Editing an antibody Fv against a DUF1641 protein

The target is a DUF1641 domain-containing protein from Enterobacterales: MPAADIDVMWTKLLKEDAGSRKMILEEIHELIRDGEIETAKGMLRTLIKVTCGFPAISNEVGRNSKSIMRMLSPDTDPGVKAFMAVVKAAERQSLKML

The starting Fv is: VH: DVKLVESGGGLVKPGGSLKLSCAASGFTISTYLMSWVRQTPEKRLEWVAIILISDSLQYYSDSVKGRFTISRDNAKNTLYLQMSSLKSEDTAMYYCTRGHKKRPFQTLFGYWGQGTSVTVSS VL: DIQMTQSPASLSASVGETVTITCRASGNIYNYLAWYQQKQGKSPQLLVYNANTLEDGVPSRFSGSGSGTQYSLKINSLQPEDFGSYYCQHQYQKPLTFGGGTKLEIK

Numbering runs sequentially along each chain. Binder residues carry VH or VL, and unprefixed residues belong to the target. Every structure and outcome here is computed, and none is measured.

The site is largely helical. At the start, CDR-H3 lies across a hydrophobic patch of W10, L14, M23 and I24 and reaches an acidic edge of E27, D34 and E36. CDR-H2 sits by L13 and D17, while VL meets the N-terminal stretch from A4 to W10. Each variant is built on the best design so far, its parent.

1. The edits are VL Y30→F in CDR-L1, where the tyrosine rests on A4, and VL T53→N in CDR-L2, where the threonine has no stable contact. According to the prediction, this variant binds better, and it becomes the parent. VL F30 keeps A4, VL N53 hydrogen-bonds to E36, VL N50 bonds to T39, and VH R103 gains E30. The added polar contacts may explain the gain, though neither edit is tested alone.

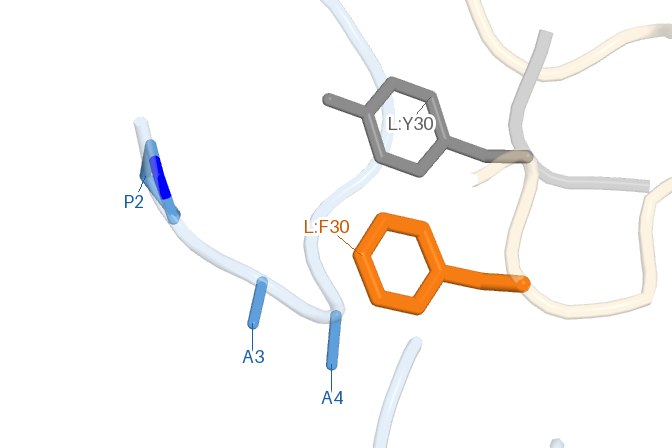
VL Y30→F beside P2, A3 and A4, with the old side chain gray, the new one orange and target residues blue. Dashes in these pictures mark polar contacts in a single prediction; the text follows the consensus of the predictions, so the two can differ.

2. In CDR-H2, VH L52→F and VH L57→Y replace leucines that touch L13 and D17, and E16 and D17, respectively. Expected binding is about the same, so the parent stays. VH F52 meets W10 and L13, and VH Y57 adds L13 and a hydrogen bond to the E16 backbone. Packing lost at VH Y59 and VL Q91 may offset these gains.

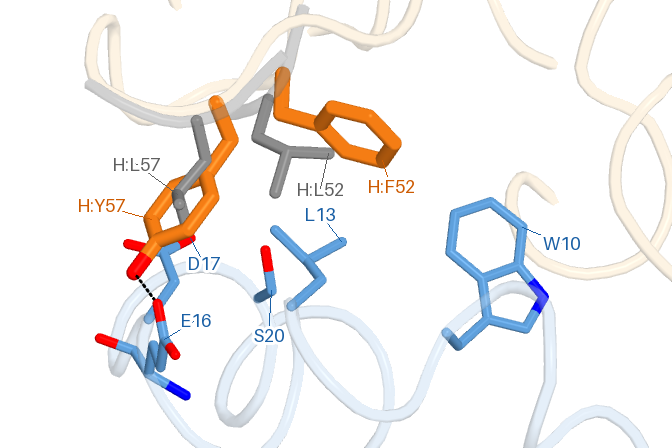
VH L57→Y and VH L52→F with W10, L13, E16 and D17.

3. VH P104→N replaces a CDR-H3 proline lying against M23. With it installed, the Fv is predicted to be an inferior binder. The asparagine's backbone bonds to E27, but neither it nor VH L33 now packs against M23. The proline's rigidity may help shape the loop.

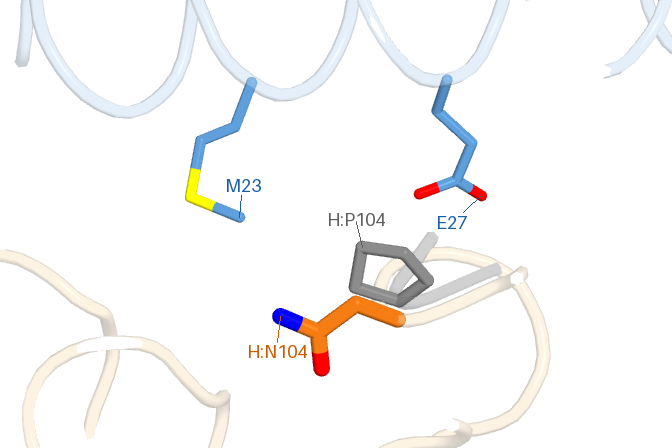
VH P104→N with M23 and E27.

4. VH R103→I comes with VL Y32→I, VL N50→P and VL Y92→F. The arginine lies along E27, E30 and L31 and forms salt bridges with D34 and E36. VL Y32 touches I6, VL N50 bonds to T39, and VL Y92 grazes the N-terminal stretch. The prediction has this variant binding far worse, with no reliable pose. Losing a positive charge at the acidic edge is a plausible cause, but the VL edits could contribute.

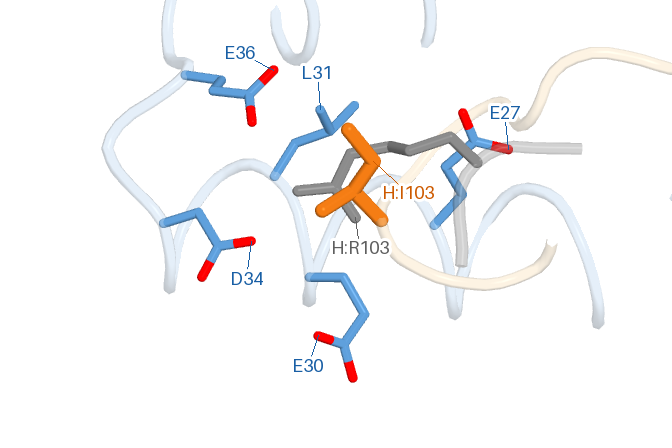
VH R103→I laid onto the parent's pose, with E27, L31, D34 and E36.

5. VH F105→L changes the ring seated among W10, L14, M23, I24, E27 and M43, at a position whose backbone bonds to E27. With leucine in place, modelled binding is far worse, and the Fv finds no convincing placement. This single edit suggests that hydrophobicity is insufficient here: the patch probably needs the ring's size and flat face.

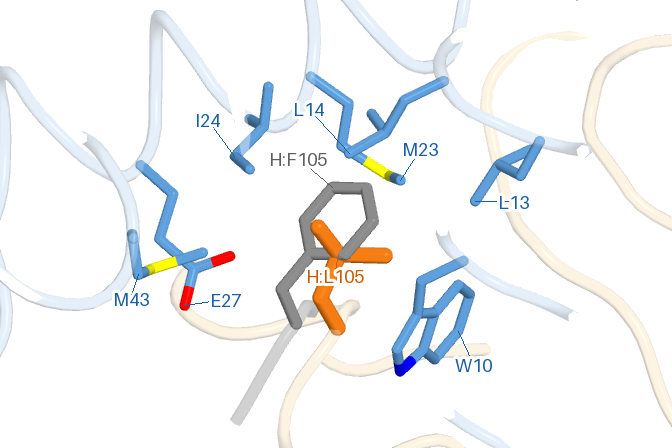
VH F105→L among W10, L14, M23, I24, E27 and M43.

6. VH Q106→W and VL Q93→K replace glutamines that respectively bond to E27 and rest on D7. The result is expected to be a weaker binder. The tryptophan still bonds to E27 and reaches T39 and M43, but VH F105 loses its hold on E27, and the lysine finds no steady partner. The bulky indole may displace its neighbour, although the edits cannot be separated.

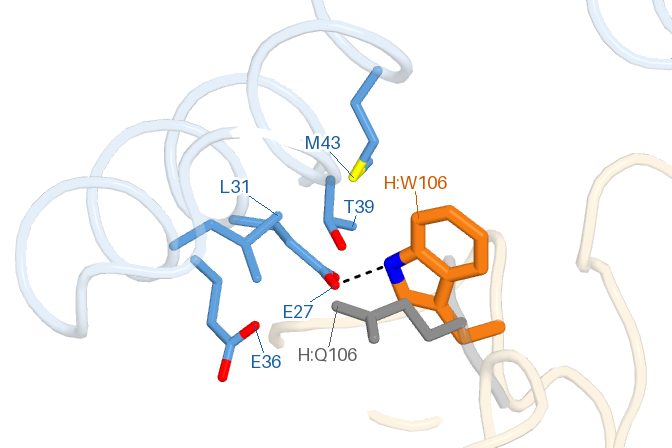
VH Q106→W with E27, T39 and M43.

7. VH F105→N puts a small amide in place of the ring on the hydrophobic patch, while VL Q93→Y changes the residue against D7. Predicted binding falls far below the parent's, and no dependable pose emerges. Given variant 5, losing the ring is probably enough to explain this.

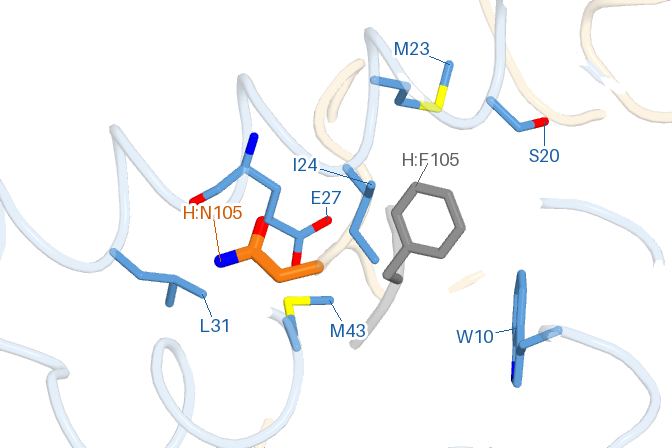
VH F105→N laid onto the parent's pose, with W10, M23, I24 and E27.

8. The edits are VH T31→N, VH L52→Q, VH L108→I and VL Y32→R. In that order, the old residues graze M23, cover L13 and D17, touch W10, and touch I6. With these in place, the Fv is modelled to bind worse. The pose shifts: VH Q52 meets W10, VH N31 and VH I108 lack steady contacts, and VL R32 only brushes the target. Reduced hydrophobic packing may be responsible.

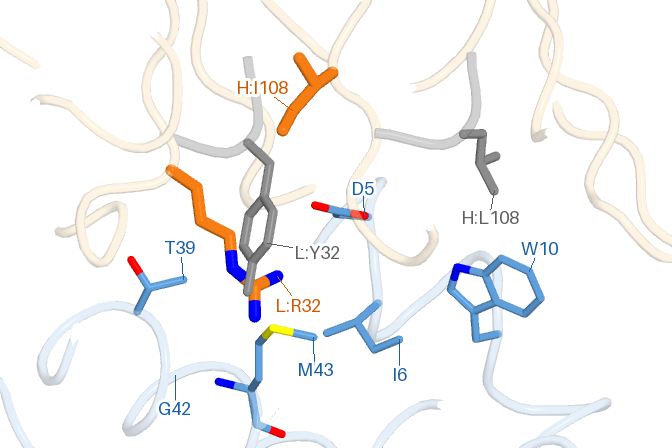
VL Y32→R and VH L108→I with I6, W10, T39 and M43.

9. VH L57→H, VH Y59→D, VH L108→M and VL Y32→Q come together. VH L57 touches E16 and D17, while VH Y59 covers M9, K12 and L13 and bonds to the M9 backbone. VH L108 touches W10, and VL Y32 touches I6. The combination is computed to be a superior binder and becomes the parent. VH H57 adds L13 and a bond to the E16 backbone, VH M108 spans M9 and W10, and VH D59 and VL Q32 make only glancing contact. Elsewhere, VH W47 gains M9, VH K102 pairs with D34 and VL N28 reaches P74, while VL F30 leaves A4 and some M23 packing goes. The benefit may come from this broad rearrangement.

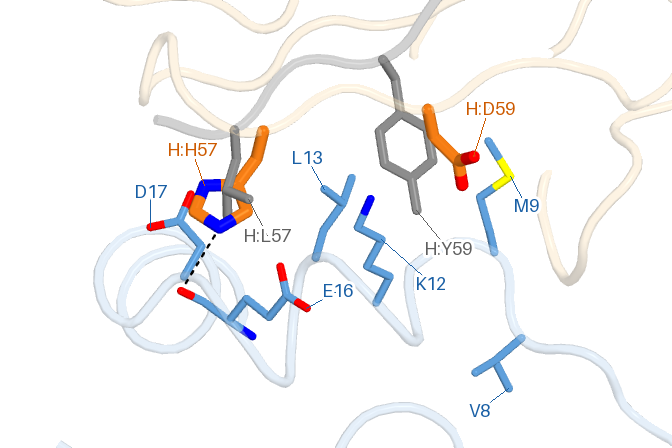
VH L57→H and VH Y59→D with M9, K12, L13, E16 and D17.

10. VH L52→F returns, now with VH T107→P. The leucine touches L13, and the threonine has no stable contact. According to the prediction, binding improves, and both edits are carried forward. VH F52 covers M9 and L13, VH P107 meets W10, and VH F105 gains L14, although the VH K102 salt bridge and some E27 contacts go. Fuller hydrophobic packing and a stiffer loop may both help. Variant 2 included the same phenylalanine without a gain, so any benefit from it may depend on its neighbours.

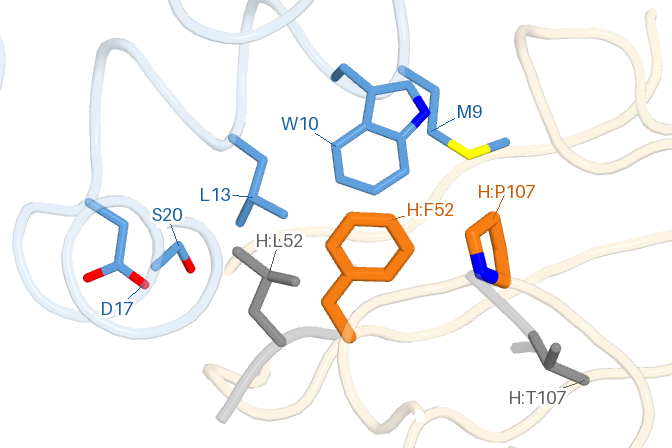
VH L52→F and VH T107→P with M9, W10 and L13.

11. VL F30→I replaces a ring that now lies against K41, G42, R45, S73 and P74. With isoleucine in place, expected binding is far worse. The Fv adopts a different pose, in which VL I30 merely brushes A4. A shorter, branched side chain probably cannot span this surface between helix and loop.

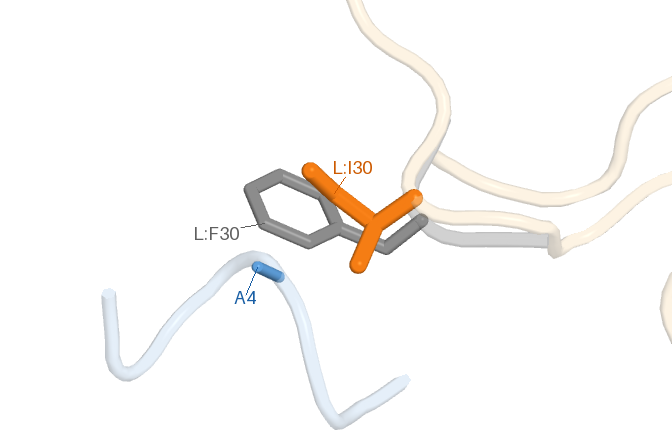
VL F30→I near A4, with the parent laid onto the variant's pose.

12. VH R103→D reverses the charge of the residue that lies along E27 and L31 and pairs with D34. VL N52→H changes one that grazes E36. Together they give a far inferior predicted binder, without a trustworthy pose. Repulsion between aspartate and the acidic edge is the likeliest reason, though that edit is not isolated.

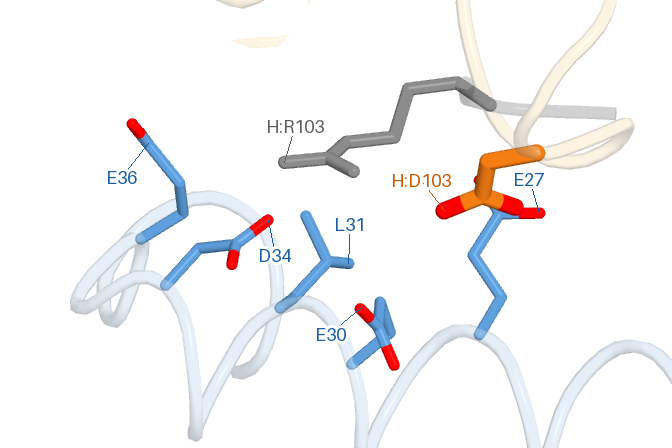
VH R103→D laid onto the parent's pose, with E27, E30, D34 and E36.

13. VH H57→Q removes a ring that touches K12 and L13 and bonds to E16, and VL F30→K removes the one against K41, R45 and P74. The prediction is far worse binding, with no settled placement. Lysine both gives up aromatic packing and brings positive charge near K41 and R45, which may account for much of the loss.

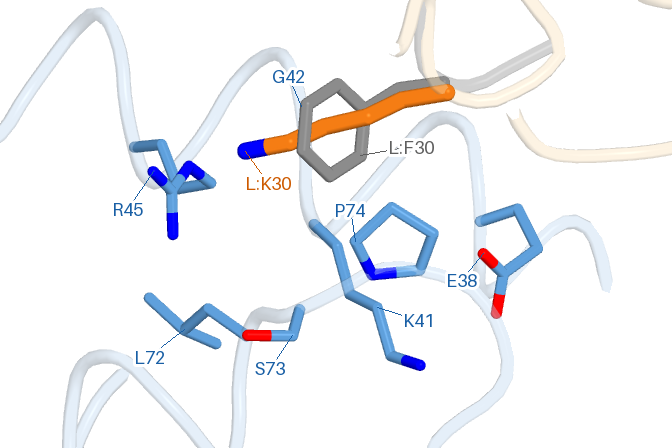
VL F30→K laid onto the parent's pose, with K41, G42, R45 and P74.

14. The edits are VH F52→L, VH H57→Q, VL Q32→R and VL Q93→R. The old VH rings together contact M9, K12, L13 and E16. VL Q32 touches T39, and VL Q93 skims I6 and D7. This Fv is modelled to bind far worse. In a shifted pose, VL R32 pairs with D7 and VL R93 with D5, while VH L52 meets M9 and W10 and VH Q57 keeps only L13. The new salt bridges apparently cannot compensate for lost contacts, including VH W47 on M9, VH P107 on W10 and VL F30 on R45.

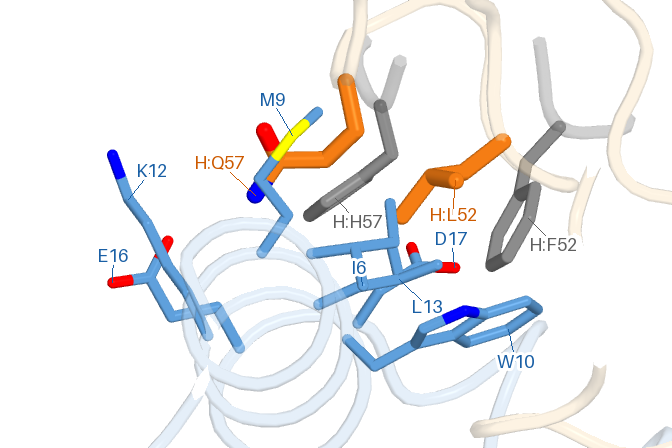
VH H57→Q and VH F52→L with M9, W10, K12, L13 and E16.

15. VH F52→T and VH Q106→K accompany VL N28→M and VL N31→L. The phenylalanine covers M9 and L13, the glutamine bonds to E27 and touches M43, and the asparagines meet P74 and E38, respectively. The Fv is expected to be a much poorer binder. No reliable pose remains, so the contacts cannot tell us which edit matters.

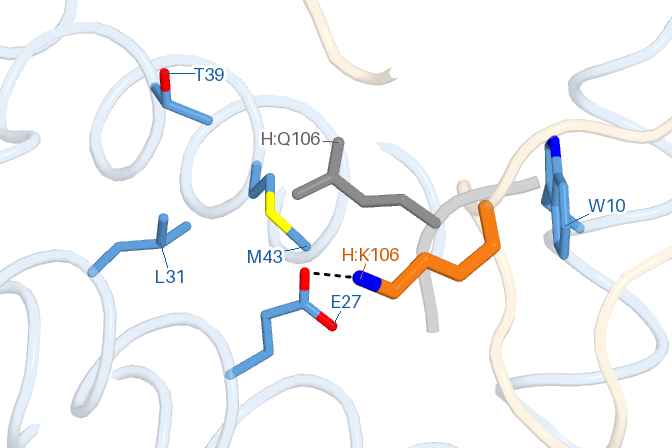
VH Q106→K with E27, L31, T39 and M43.

16. VH S54→T adds a methyl group to a CDR-H2 residue that only skims L13. According to the prediction, the variant binds better, and it becomes the parent. The threonine has no steady target contact. Elsewhere, the VL F30 backbone gains a bond to T39 and VH H57 leaves K12. The contacts do not readily explain the gain, which may be indirect.

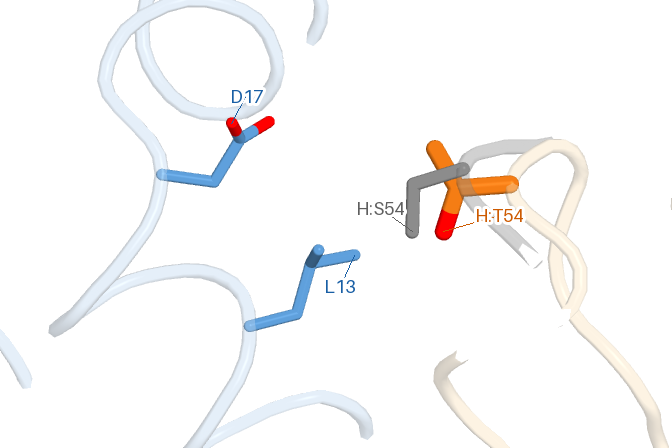
VH S54→T with L13 and D17.

17. The edits are VH R103→I, VH P104→R, VL N28→I and VL F30→N. VH R103 contacts E27, L31 and D34, VH P104 grazes E27, and VL N28 touches P74. VL F30 bonds to T39 through its backbone and covers the surface around G42 and P74. Computed binding is far worse, with no credible pose. Disturbing CDR-H3 and CDR-L1 together probably removes support on both sides of the interface.

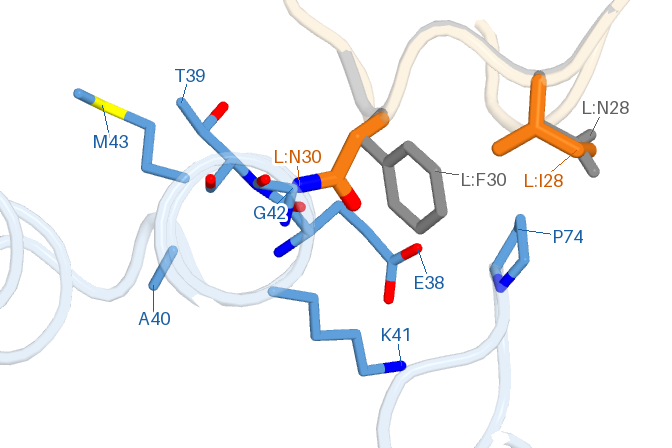
VL F30→N and VL N28→I laid onto the parent's pose, with T39, K41, G42 and P74.

The best design is variant 16, predicted to bind far better than the start and with a confidently modelled interface. It carries VH L52→F, VH S54→T, VH L57→H, VH Y59→D, VH T107→P, VH L108→M, VL Y30→F, VL Y32→Q and VL T53→N.

Its sequence is: VH: DVKLVESGGGLVKPGGSLKLSCAASGFTISTYLMSWVRQTPEKRLEWVAIIFITDSHQDYSDSVKGRFTISRDNAKNTLYLQMSSLKSEDTAMYYCTRGHKKRPFQPMFGYWGQGTSVTVSS VL: DIQMTQSPASLSASVGETVTITCRASGNIFNQLAWYQQKQGKSPQLLVYNANNLEDGVPSRFSGSGSGTQYSLKINSLQPEDFGSYYCQHQYQKPLTFGGGTKLEIK

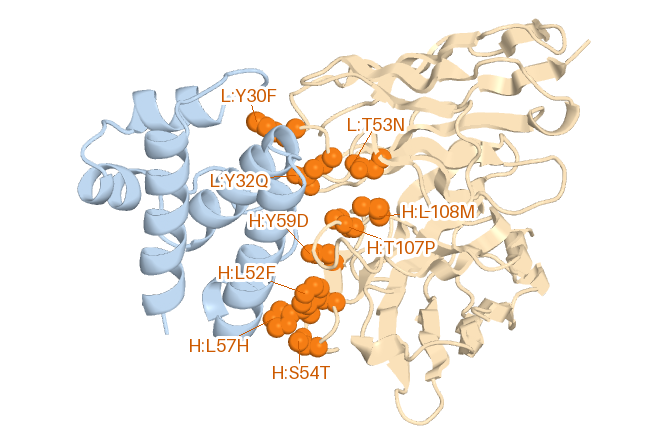
The final complex, with the target pale blue, the binder pale orange and side chains that differ from the start as orange spheres.

Above all, the predictions favor two aromatic anchors: VH F105 on the patch around W10, L14, M23 and I24, and VL F30 against K41, G42, R45, S73 and P74. A single aliphatic replacement at either sharply weakens predicted binding. They also favor proline at VH 104. Evidence from combined edits points to a long, positive side chain at VH 103 facing D34, and a modest, neutral hydrogen-bond donor at VH 106 facing E27.

Around this core, the favored designs cover M9, W10 and L13 with rings such as VH F52, VH H57 and VH P107, and offer E36 a polar partner in VL N53, although these residues arrived in groups. The predictions argue against shrinking either anchor, putting like charges beside the acidic edge or K41 and R45, and trading central packing for salt bridges to the N-terminal stretch.